Interviewer: What surface does the binder cover?

Designer: A helix and neighboring loops and strand on a TonB family C-terminal domain-containing protein from Mariprofundus, with exposed hydrophobic side chains among polar ones. All structures and binding outcomes here are computational estimates, and none has been measured.

Interviewer: The target sequence is MVKTVKKQASAQNNTAEASPSDSELPQEQASVAYRPASTNPGAMPADVEQMILTQISYPRQARRKGWQGKATFHLNVREQKLAKLDLFHSSGYELLDRAAMRGIQAVGKLPLANGLYSLPVEFRLQ

The starting nanobody, numbered sequentially, is QVQLVESGGGLVQAGDSLRLSCAASGRISDDYLMGWFRQAPGKERERVASIFPKLGQIDYADSVKGRFTISRDNAKRTLYLQMNTLKPEDTAVYYCAAKKGITDSYWGQGTQVTVSS

The two are predicted to dock like this:
């Protein structure tokens, strides 16, 4: 089976979306192996996630063209600031990915403990 | 449902100050970002300053840091932008907005600020 390694360690895990009945498996292997603190991004508190998402603007051109997509970013937070921002999974459109990056980078203070965090960003039109 | 109405714009000279006000027709919950945005002719609309009340988070565009101050009253019905040391490049239509997530937003009609040199 070709497993998507990107999910191998997620906070709650998931392997994969391999099958429609996947109930978001709680963890990858039942290994007792210690994982270093920085290898798997943690989940963001819901209110911090919302604060960051509201800094992102849906590009007007993308709205007119009906472009939608979901990206995932990894944020390395240090001393309540964004130390590094990585695009882990693209939305499928560079314009959307760049808009998300600009909004995330515009947040001046991140009220989070030091660590690595996963931020899903969905551009959806209704 | 919520209406936002800006006031306080005008024509001023470089170096002057202006204070913009934004009156909301109803209460906006603390999980909305409240902000000022501006659009100069031929440019994309950009964030100038914002407050996210649930966390007490305030953010500014780099171009206005130290010159502009965003604030709101305790009833959360009026948002202010104090603009000091205005420059010609601050010339734009200024919009008040309340936003939640990437797509949910309310916008005012805008108020013109023109800064002559």
């Amino acid at each position: 089976m070709v497993k998507t390694v990107k999910k191998q360690a997620s906070a709650q895990n998931n392997t994969a979306e391999a099958s429609p009945s996947d109930s978001e498996l709680p963890q990858e292997q039942a290994s007792v192996a210690y994982r270093p603190a920085s290898t798997n991004p943690g989940a963001m508190p819901a209110d911090v996630e919302q604060m960051i998402l509201t800094q992102i603007s849906y590009p007007r051109q993308a709205r007119r063209k009906g472009w939608q997509g979901k990206a995932t970013f990894h944020l390395n937070v240090r001393e309540q600031k964004l130390a590094k921002l990585d695009l882990f999974h693209s939305s499928g459109y560079e314009l959307l990915d760049r808009a998300a990056m600009r909004g995330i980078q515009a947040v001046g203070k991140l009220p989070l403990a030091n660590g690595l965090y996963s931020l899903p960003v969905e551009f959806r039109l209704q | 449902q919520v209406q936002l109405v800006e006031s306080g714009g005008g024509l001023v000279q470089a170096g002057d100050s202006l204070r913009l006000s934004c009156a909301a027709s109803g209460r906006i919950s603390d999980d909305y970002l409240m902000g000022w945005f501006r659009q100069a002719p031929g440019k994309e609309r950009e964030r100038v300053a914002s407050i996210f009340p649930k966390l007490g988070q305030i953010d500014y565009a780099d171009s206005v840091k130290g010159r502009f101050t965003i604030s709101r009253d305790n009833a959360k019905r009026t948002l202010y932008l104090q603009m000091n040391t205005l420059k010609p490049e601050d010339t734009a239509v200024y919009y008040c907005a309340a936003k939640k997530g990437i797509t949910d937003s309310y916008w005012g009609q805008g108020t013109q600020v023109t800064v002559s040199s």

The first round is Phe52Tyr/Leu55Lys/Lys99Glu. What do those binder residues touch?

Designer: In CDR2, Phe52 rests on target Gln50 and Met51, and Leu55 on Asp47, Val48 and Met51. CDR3's Lys99 grazes target Thr54, Ile56 and Ser57. Predicted affinity falls sharply. The binder relocates, with Tyr52 against target Leu87 and Lys55 pairing with Asp86. Added charge may spoil the original hydrophobic fit.

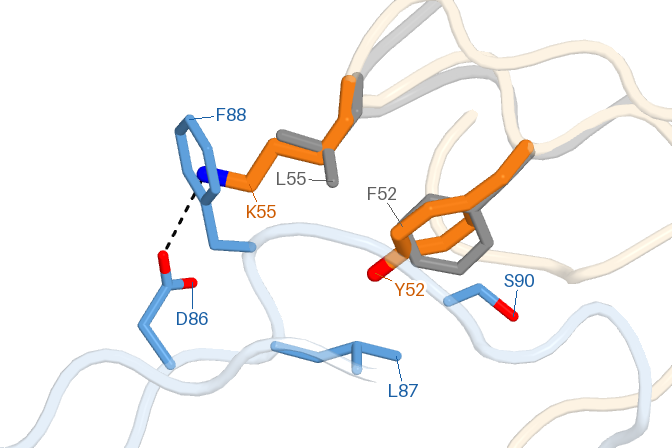
Phe52Tyr/Leu55Lys near target Asp86, Leu87 and Phe88, with the old binder laid onto the new pose (old side chains gray, new orange, target blue). Only one of the repeated predictions is pictured each time, with dashes for its possible hydrogen bonds; some don't hold up in repeat predictions, and the text doesn't count them.

Interviewer: What about Phe52Val/Leu55Tyr?

Designer: Both old residues cover target Met51. The pair is predicted to be very harmful. No reliable pose emerges, so contacts cannot explain why.

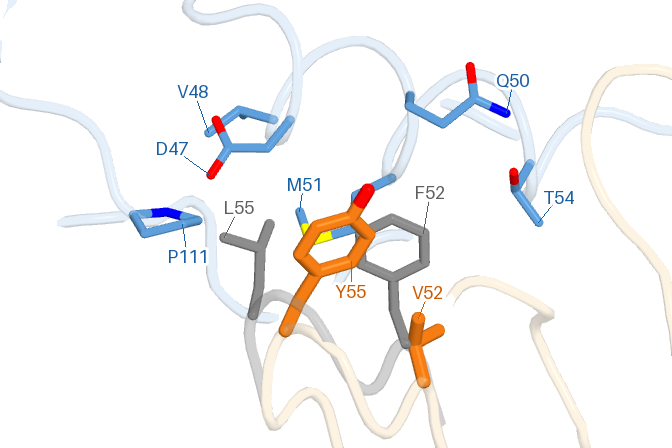
Phe52Val/Leu55Tyr with target Asp47, Val48, Gln50 and Met51.

Interviewer: And Gly101Lys/Thr103Val in CDR3?

Designer: Gly101 skims target Gln50, Leu53 and Thr54, while Thr103 lies against Tyr58. This is predicted to be harmless, though not enough to displace the parent sequence. Lys101 stays peripheral, and valine, shaped like threonine, keeps the target Tyr58 contact.

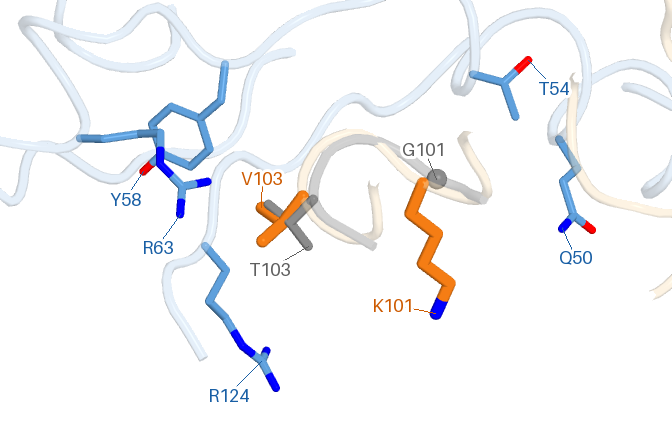
Gly101Lys/Thr103Val with target Gln50, Thr54 and Tyr58.

Interviewer: How does Gln57Tyr/Lys99Tyr fare?

Designer: Gln57 touches target Met51 and Lys109, hydrogen-bonding to the latter's backbone; Lys99 is marginal. Predicted affinity falls. Tyr57 adds target Pro111 and Val107, and Tyr99 meets Thr54, but binder Leu33 loses Thr54 and Ile102 loses Leu53. The rings may displace their neighbors.

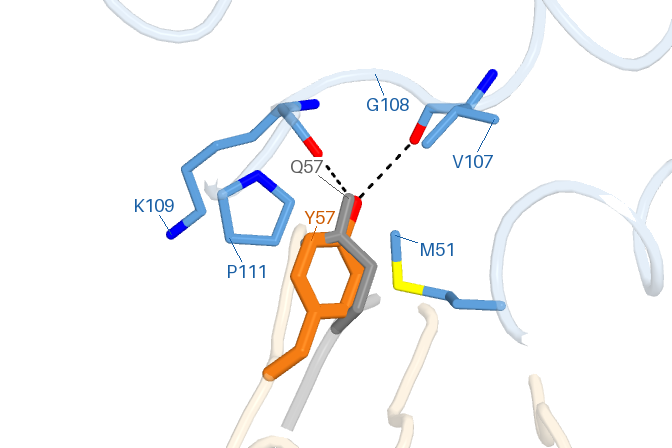
Gln57Tyr with target Met51, Val107, Lys109 and Pro111.

Interviewer: Next is Ser50Tyr/Ile102Thr.

Designer: Ser50 brushes target Gln55, and Ile102 nestles among Leu53, Ile56, Tyr58 and Phe123. A large drop in affinity is predicted. Tyr50 reaches target Gln55 and Val107, but Thr102 hardly engages the hydrophobic pocket, probably being too small and polar.

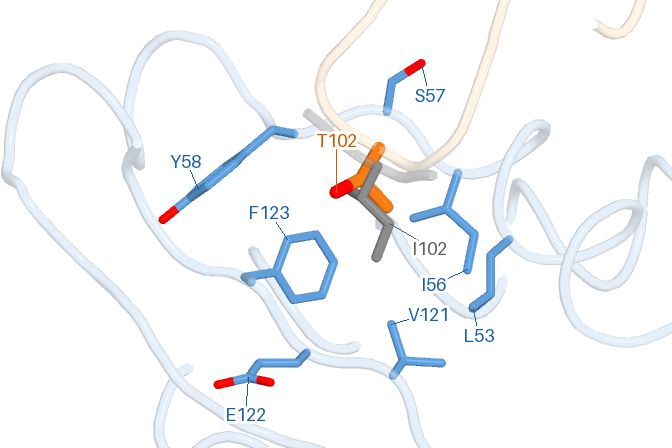
Ile102Thr with target Leu53, Ile56, Tyr58 and Phe123.

Interviewer: What happens with Leu55Trp/Asp59Met/Gly101Thr?

Designer: Leu55 covers the helix's start, Asp59 hydrogen-bonds to target Gln55 and the Gly108 backbone, and Gly101 contributes little. Predicted affinity falls steeply. Trp55 retains only target Asp47, and the other replacements find no stable partner. Methionine cannot reproduce aspartate's hydrogen bonds, and tryptophan may be too bulky.

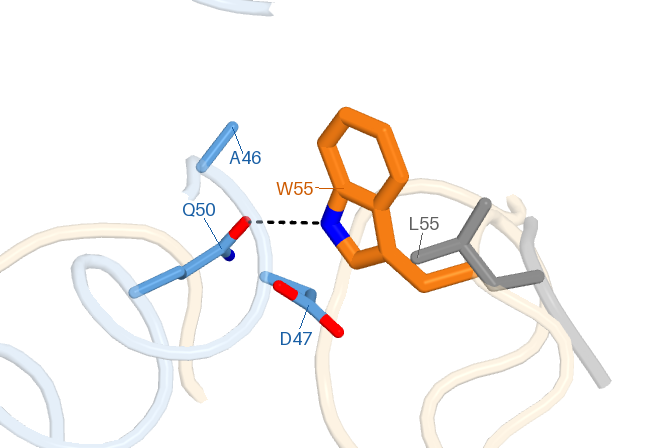
Leu55Trp with target Ala46, Asp47 and Gln50, the old binder laid onto the new pose.

Interviewer: And Leu55Gln/Ile102Leu?

Designer: The old residues occupy the target's Met51 patch and Phe123 pocket, respectively. The combination is predicted to be strongly harmful. Gln55 keeps only target Met51, and Leu102 only Ile56 and Phe123. Leucine matches isoleucine in size but branches differently, so shape may matter.

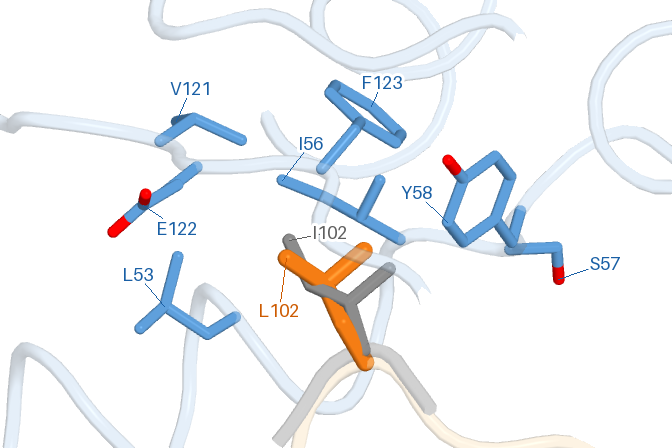
Ile102Leu with target Leu53, Ile56, Tyr58 and Phe123.

Interviewer: What does Phe52Trp/Asp59Arg do?

Designer: Phe52 leans on target Gln50 and Met51, and Asp59 bonds to Gln55 and Gly108. Predicted affinity falls. Trp52 adds target Thr54 and Arg59 bonds to the Val107 backbone, but the pose shifts, pulling binder Leu55 off Asp47 and Val48. The larger side chains may not fit the original arrangement.

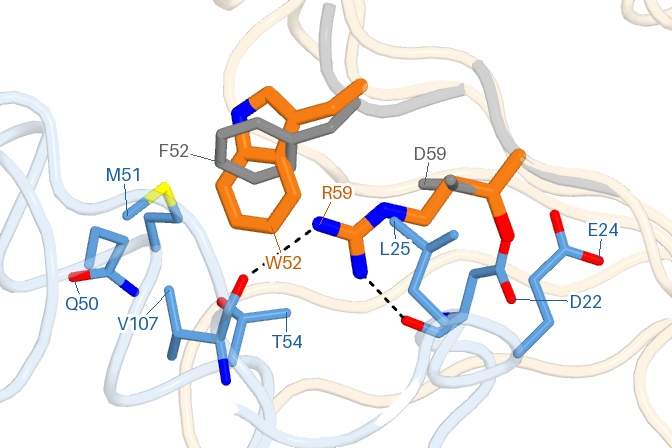
Phe52Trp/Asp59Arg with target Gln50, Met51, Thr54 and Val107, the old binder laid onto the new pose.

Interviewer: Then comes Leu33Met/Gly101Ser.

Designer: Leu33, in CDR1, contacts target Thr54, which Gly101 just skirts. This is predicted to be helpful and becomes the parent sequence. The replacements touch much the same residues, but binder Lys99 settles against Thr54 and the Lys100 backbone bonds to target Gln50. Serine might steady CDR3, though neither replacement is isolated.

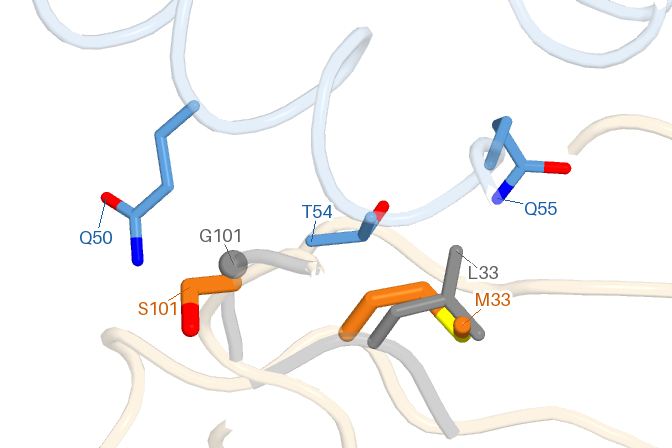
Leu33Met/Gly101Ser with target Gln50, Thr54 and Gln55.

Interviewer: From there, Leu55Arg/Lys99Asn?

Designer: Leu55 still spans target Asp47, Val48 and Met51, and Lys99 meets Thr54. The prediction is that this is harmful. Arg55 forms a salt bridge with target Asp47 and touches Pro111, while Asn99 bonds to the Thr54 backbone. An exposed salt bridge may not repay the lost hydrophobic cover.

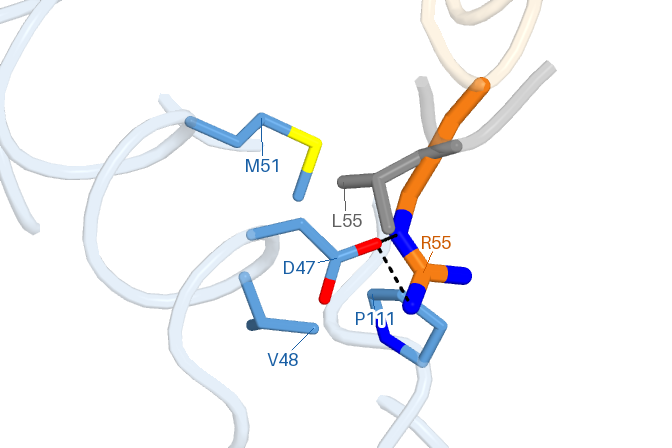
Leu55Arg with target Asp47, Val48, Met51 and Pro111.

Interviewer: How about Gln57Tyr/Lys99Leu?

Designer: Gln57 holds target Lys109, and Lys99 lies along Thr54. Predicted affinity plunges. Without a dependable pose the cause is unclear, although both Gln57Tyr variants fare poorly and both also remove Lys99.

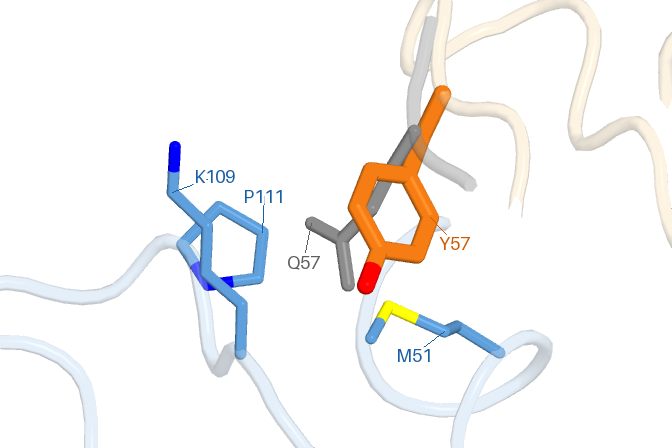
Gln57Tyr with target Met51, Lys109 and Pro111.

Interviewer: And Asp31Asn/Gln57Val?

Designer: Asp31 bonds through its backbone to target Gln50, and Gln57 to the Lys109 backbone. Predicted affinity rises, and both replacements carry forward. Asn31 keeps its bond and also rests against Gln50. Val57 trades its predecessor's bond for target Met51 and Pro111, where a compact nonpolar group plausibly fits. Binder Arg47 and Ser50 also bond to target Gln55.

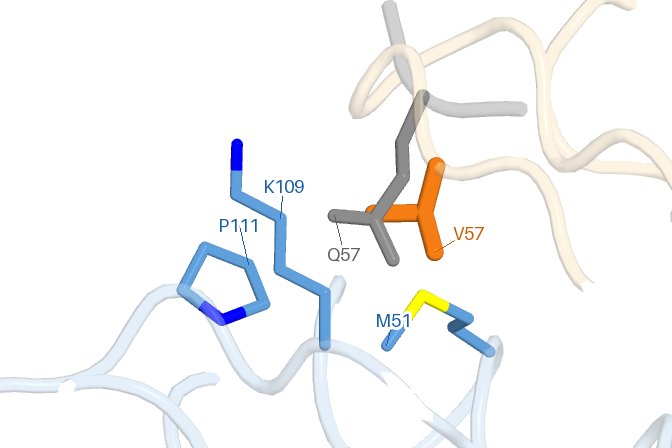
Gln57Val with target Met51, Lys109 and Pro111.

Interviewer: What of Phe52Asp/Ile102Val?

Designer: Phe52 covers target Gln50 and Met51, and Ile102 fills the pocket. These are predicted to be very harmful. Val102 keeps the pocket contacts, but Asp52 retains only Met51 and the pose shifts. A charge against methionine is the likelier problem, though valine may contribute.

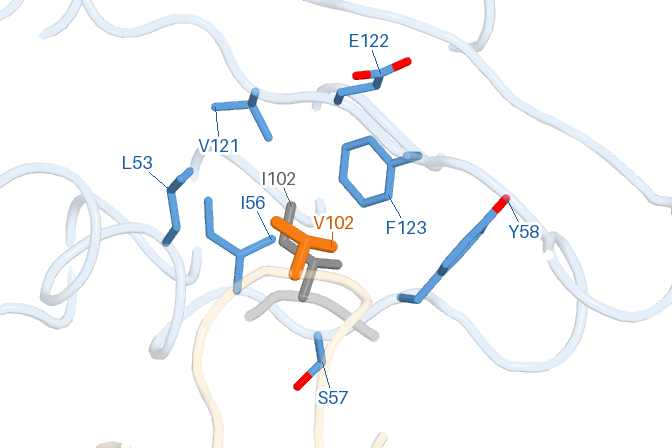
Ile102Val with target Leu53, Ile56, Tyr58 and Phe123.

Interviewer: Now Asn31Phe/Ile102Met.

Designer: Asn31 adjoins target Gln50, and Ile102 sits by Phe123. The result is a major fall in predicted affinity. The binder cannot be placed with confidence, leaving the cause unresolved.

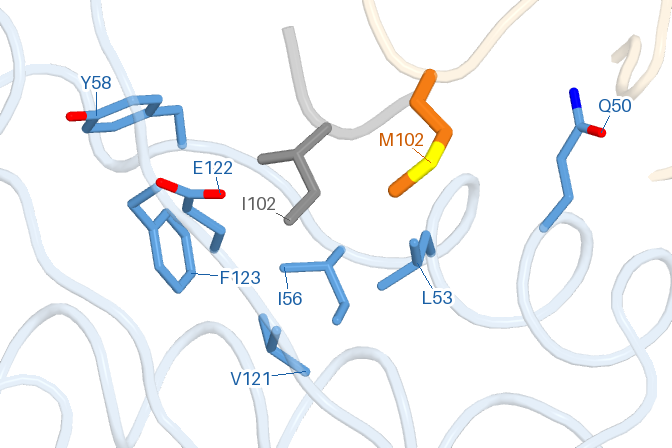
Ile102Met with target Leu53, Ile56, Tyr58 and Phe123, the variant laid onto the earlier design's pose.

Interviewer: What about Ser50Gly/Ser101Gly?

Designer: Ser50 hydrogen-bonds to target Gln55, while Ser101 lightly touches Leu53 and Thr54. Predicted affinity falls a long way. Gly50 makes no lasting contact, and Gly101 bonds to target Gln50 as binder Asn31 lets go of it. Losing the hydroxyl bond and loosening the backbone could both matter.

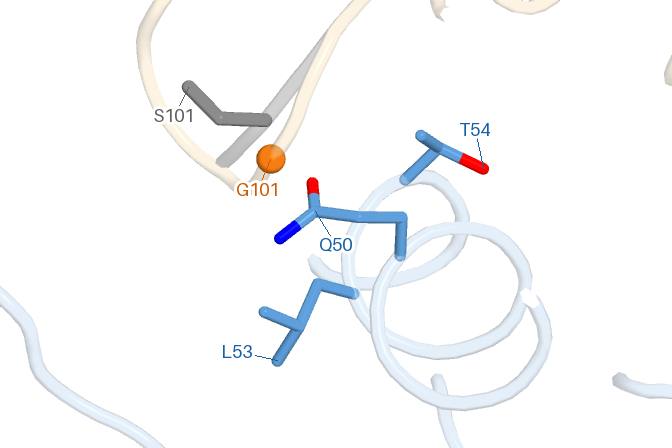
Ser101Gly with target Gln50, Leu53 and Thr54.

Interviewer: And Lys54His/Lys99Gln/Ile102Ser?

Designer: Lys54 now forms a salt bridge with target Asp47, Lys99 bonds to the Thr54 and Ile56 backbones, and Ile102 occupies the pocket. The trio is predicted to be severely harmful. No credible pose results, perhaps because several anchors change together.

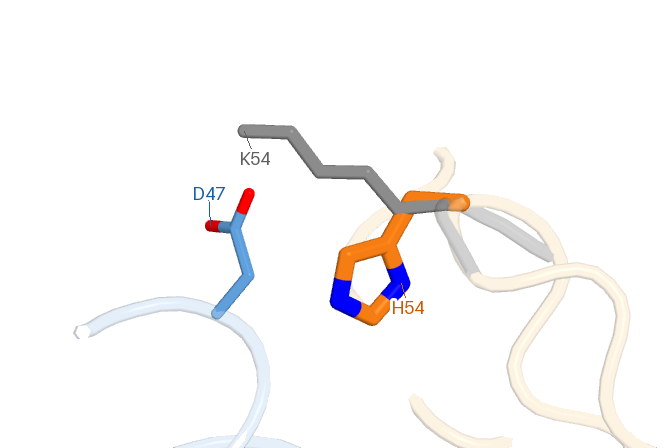
Lys54His with target Asp47, the variant laid onto the earlier design's pose.

Interviewer: How does Ser50Val/Leu55Ile/Thr103Ser do?

Designer: The old residues meet target Gln55, the Val48 patch and Tyr58, respectively. Predicted affinity falls markedly. Val50 cannot make serine's hydrogen bond, Ile55 misses target Val48, and Ser103 trades Tyr58 for a bond to the Arg124 backbone. These small losses probably add up.

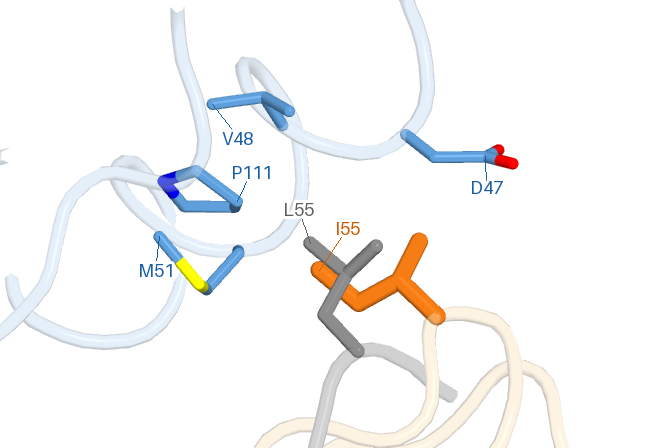
Leu55Ile with target Asp47, Val48 and Met51.

Interviewer: And Asn31Thr/Met33Leu/Thr103Gln?

Designer: Asn31 contacts target Gln50, Met33 touches Thr54, and Thr103 rests on Tyr58. The set is predicted to be helpful and is kept. Thr31 preserves the backbone bond, and Leu33 touches target Thr54 and Gln55. Gln103 keeps Tyr58, reaches Arg124, and bonds to the Glu122 backbone and, through its own backbone, to Arg63. Its longer reach plausibly helps, but the credit cannot be separated.

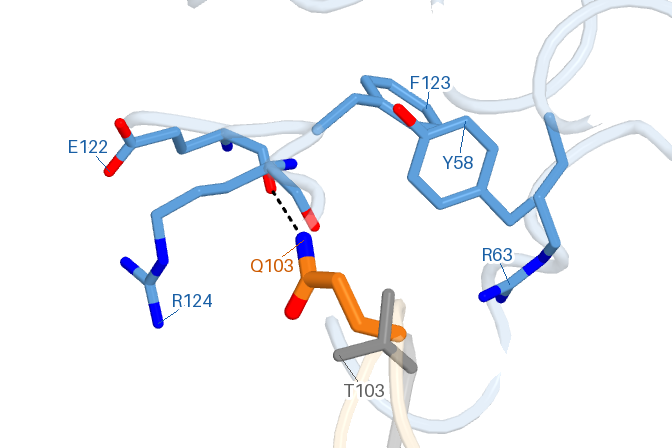
Thr103Gln with target Tyr58, Arg63, Glu122 and Arg124.

Interviewer: Which design is best overall?

Designer: That last one, with a confidently modelled interface and predicted affinity far above the start. Its net replacements are Asp31Thr/Gln57Val/Gly101Ser/Thr103Gln, giving QVQLVESGGGLVQAGDSLRLSCAASGRISDTYLMGWFRQAPGKERERVASIFPKLGVIDYADSVKGRFTISRDNAKRTLYLQMNTLKPEDTAVYYCAAKKSIQDSYWGQGTQVTVSS

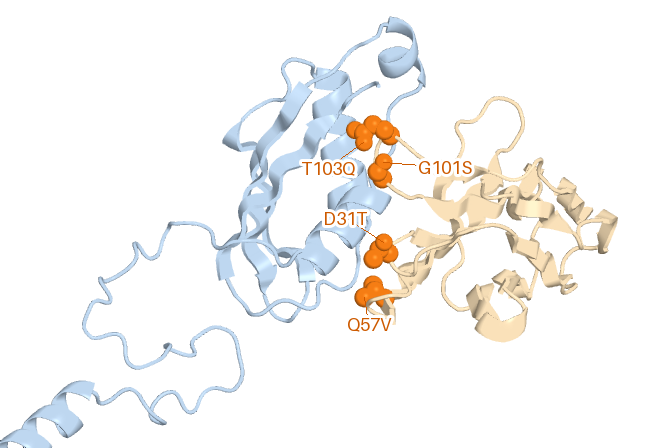
The final complex, target pale blue and binder pale orange, with side chains that differ from the start as orange spheres.

Interviewer: What does this target want from a binder?

Designer: The predictions favor well-fitted hydrophobic side chains at two sites. Binder Ile102 fills the pocket of target Leu53, Ile56, Tyr58 and Phe123, while Phe52, Leu55 and compact Val57 surround target Met51.

Around these, they favor polar partners: binder Lys54 for target Asp47, Ser50 and Arg47 for Gln55, Asp59 for the Gly108 backbone, Lys99 for the Thr54 and Ile56 backbones, and a long, neutral Gln103 reaching Glu122.

They disfavor charge or extra bulk at binder positions 52 and 55, tyrosine at 57, and replacing Ser50, Lys99 or Ile102, even conservatively. Since every round combines replacements, each preference remains an inference.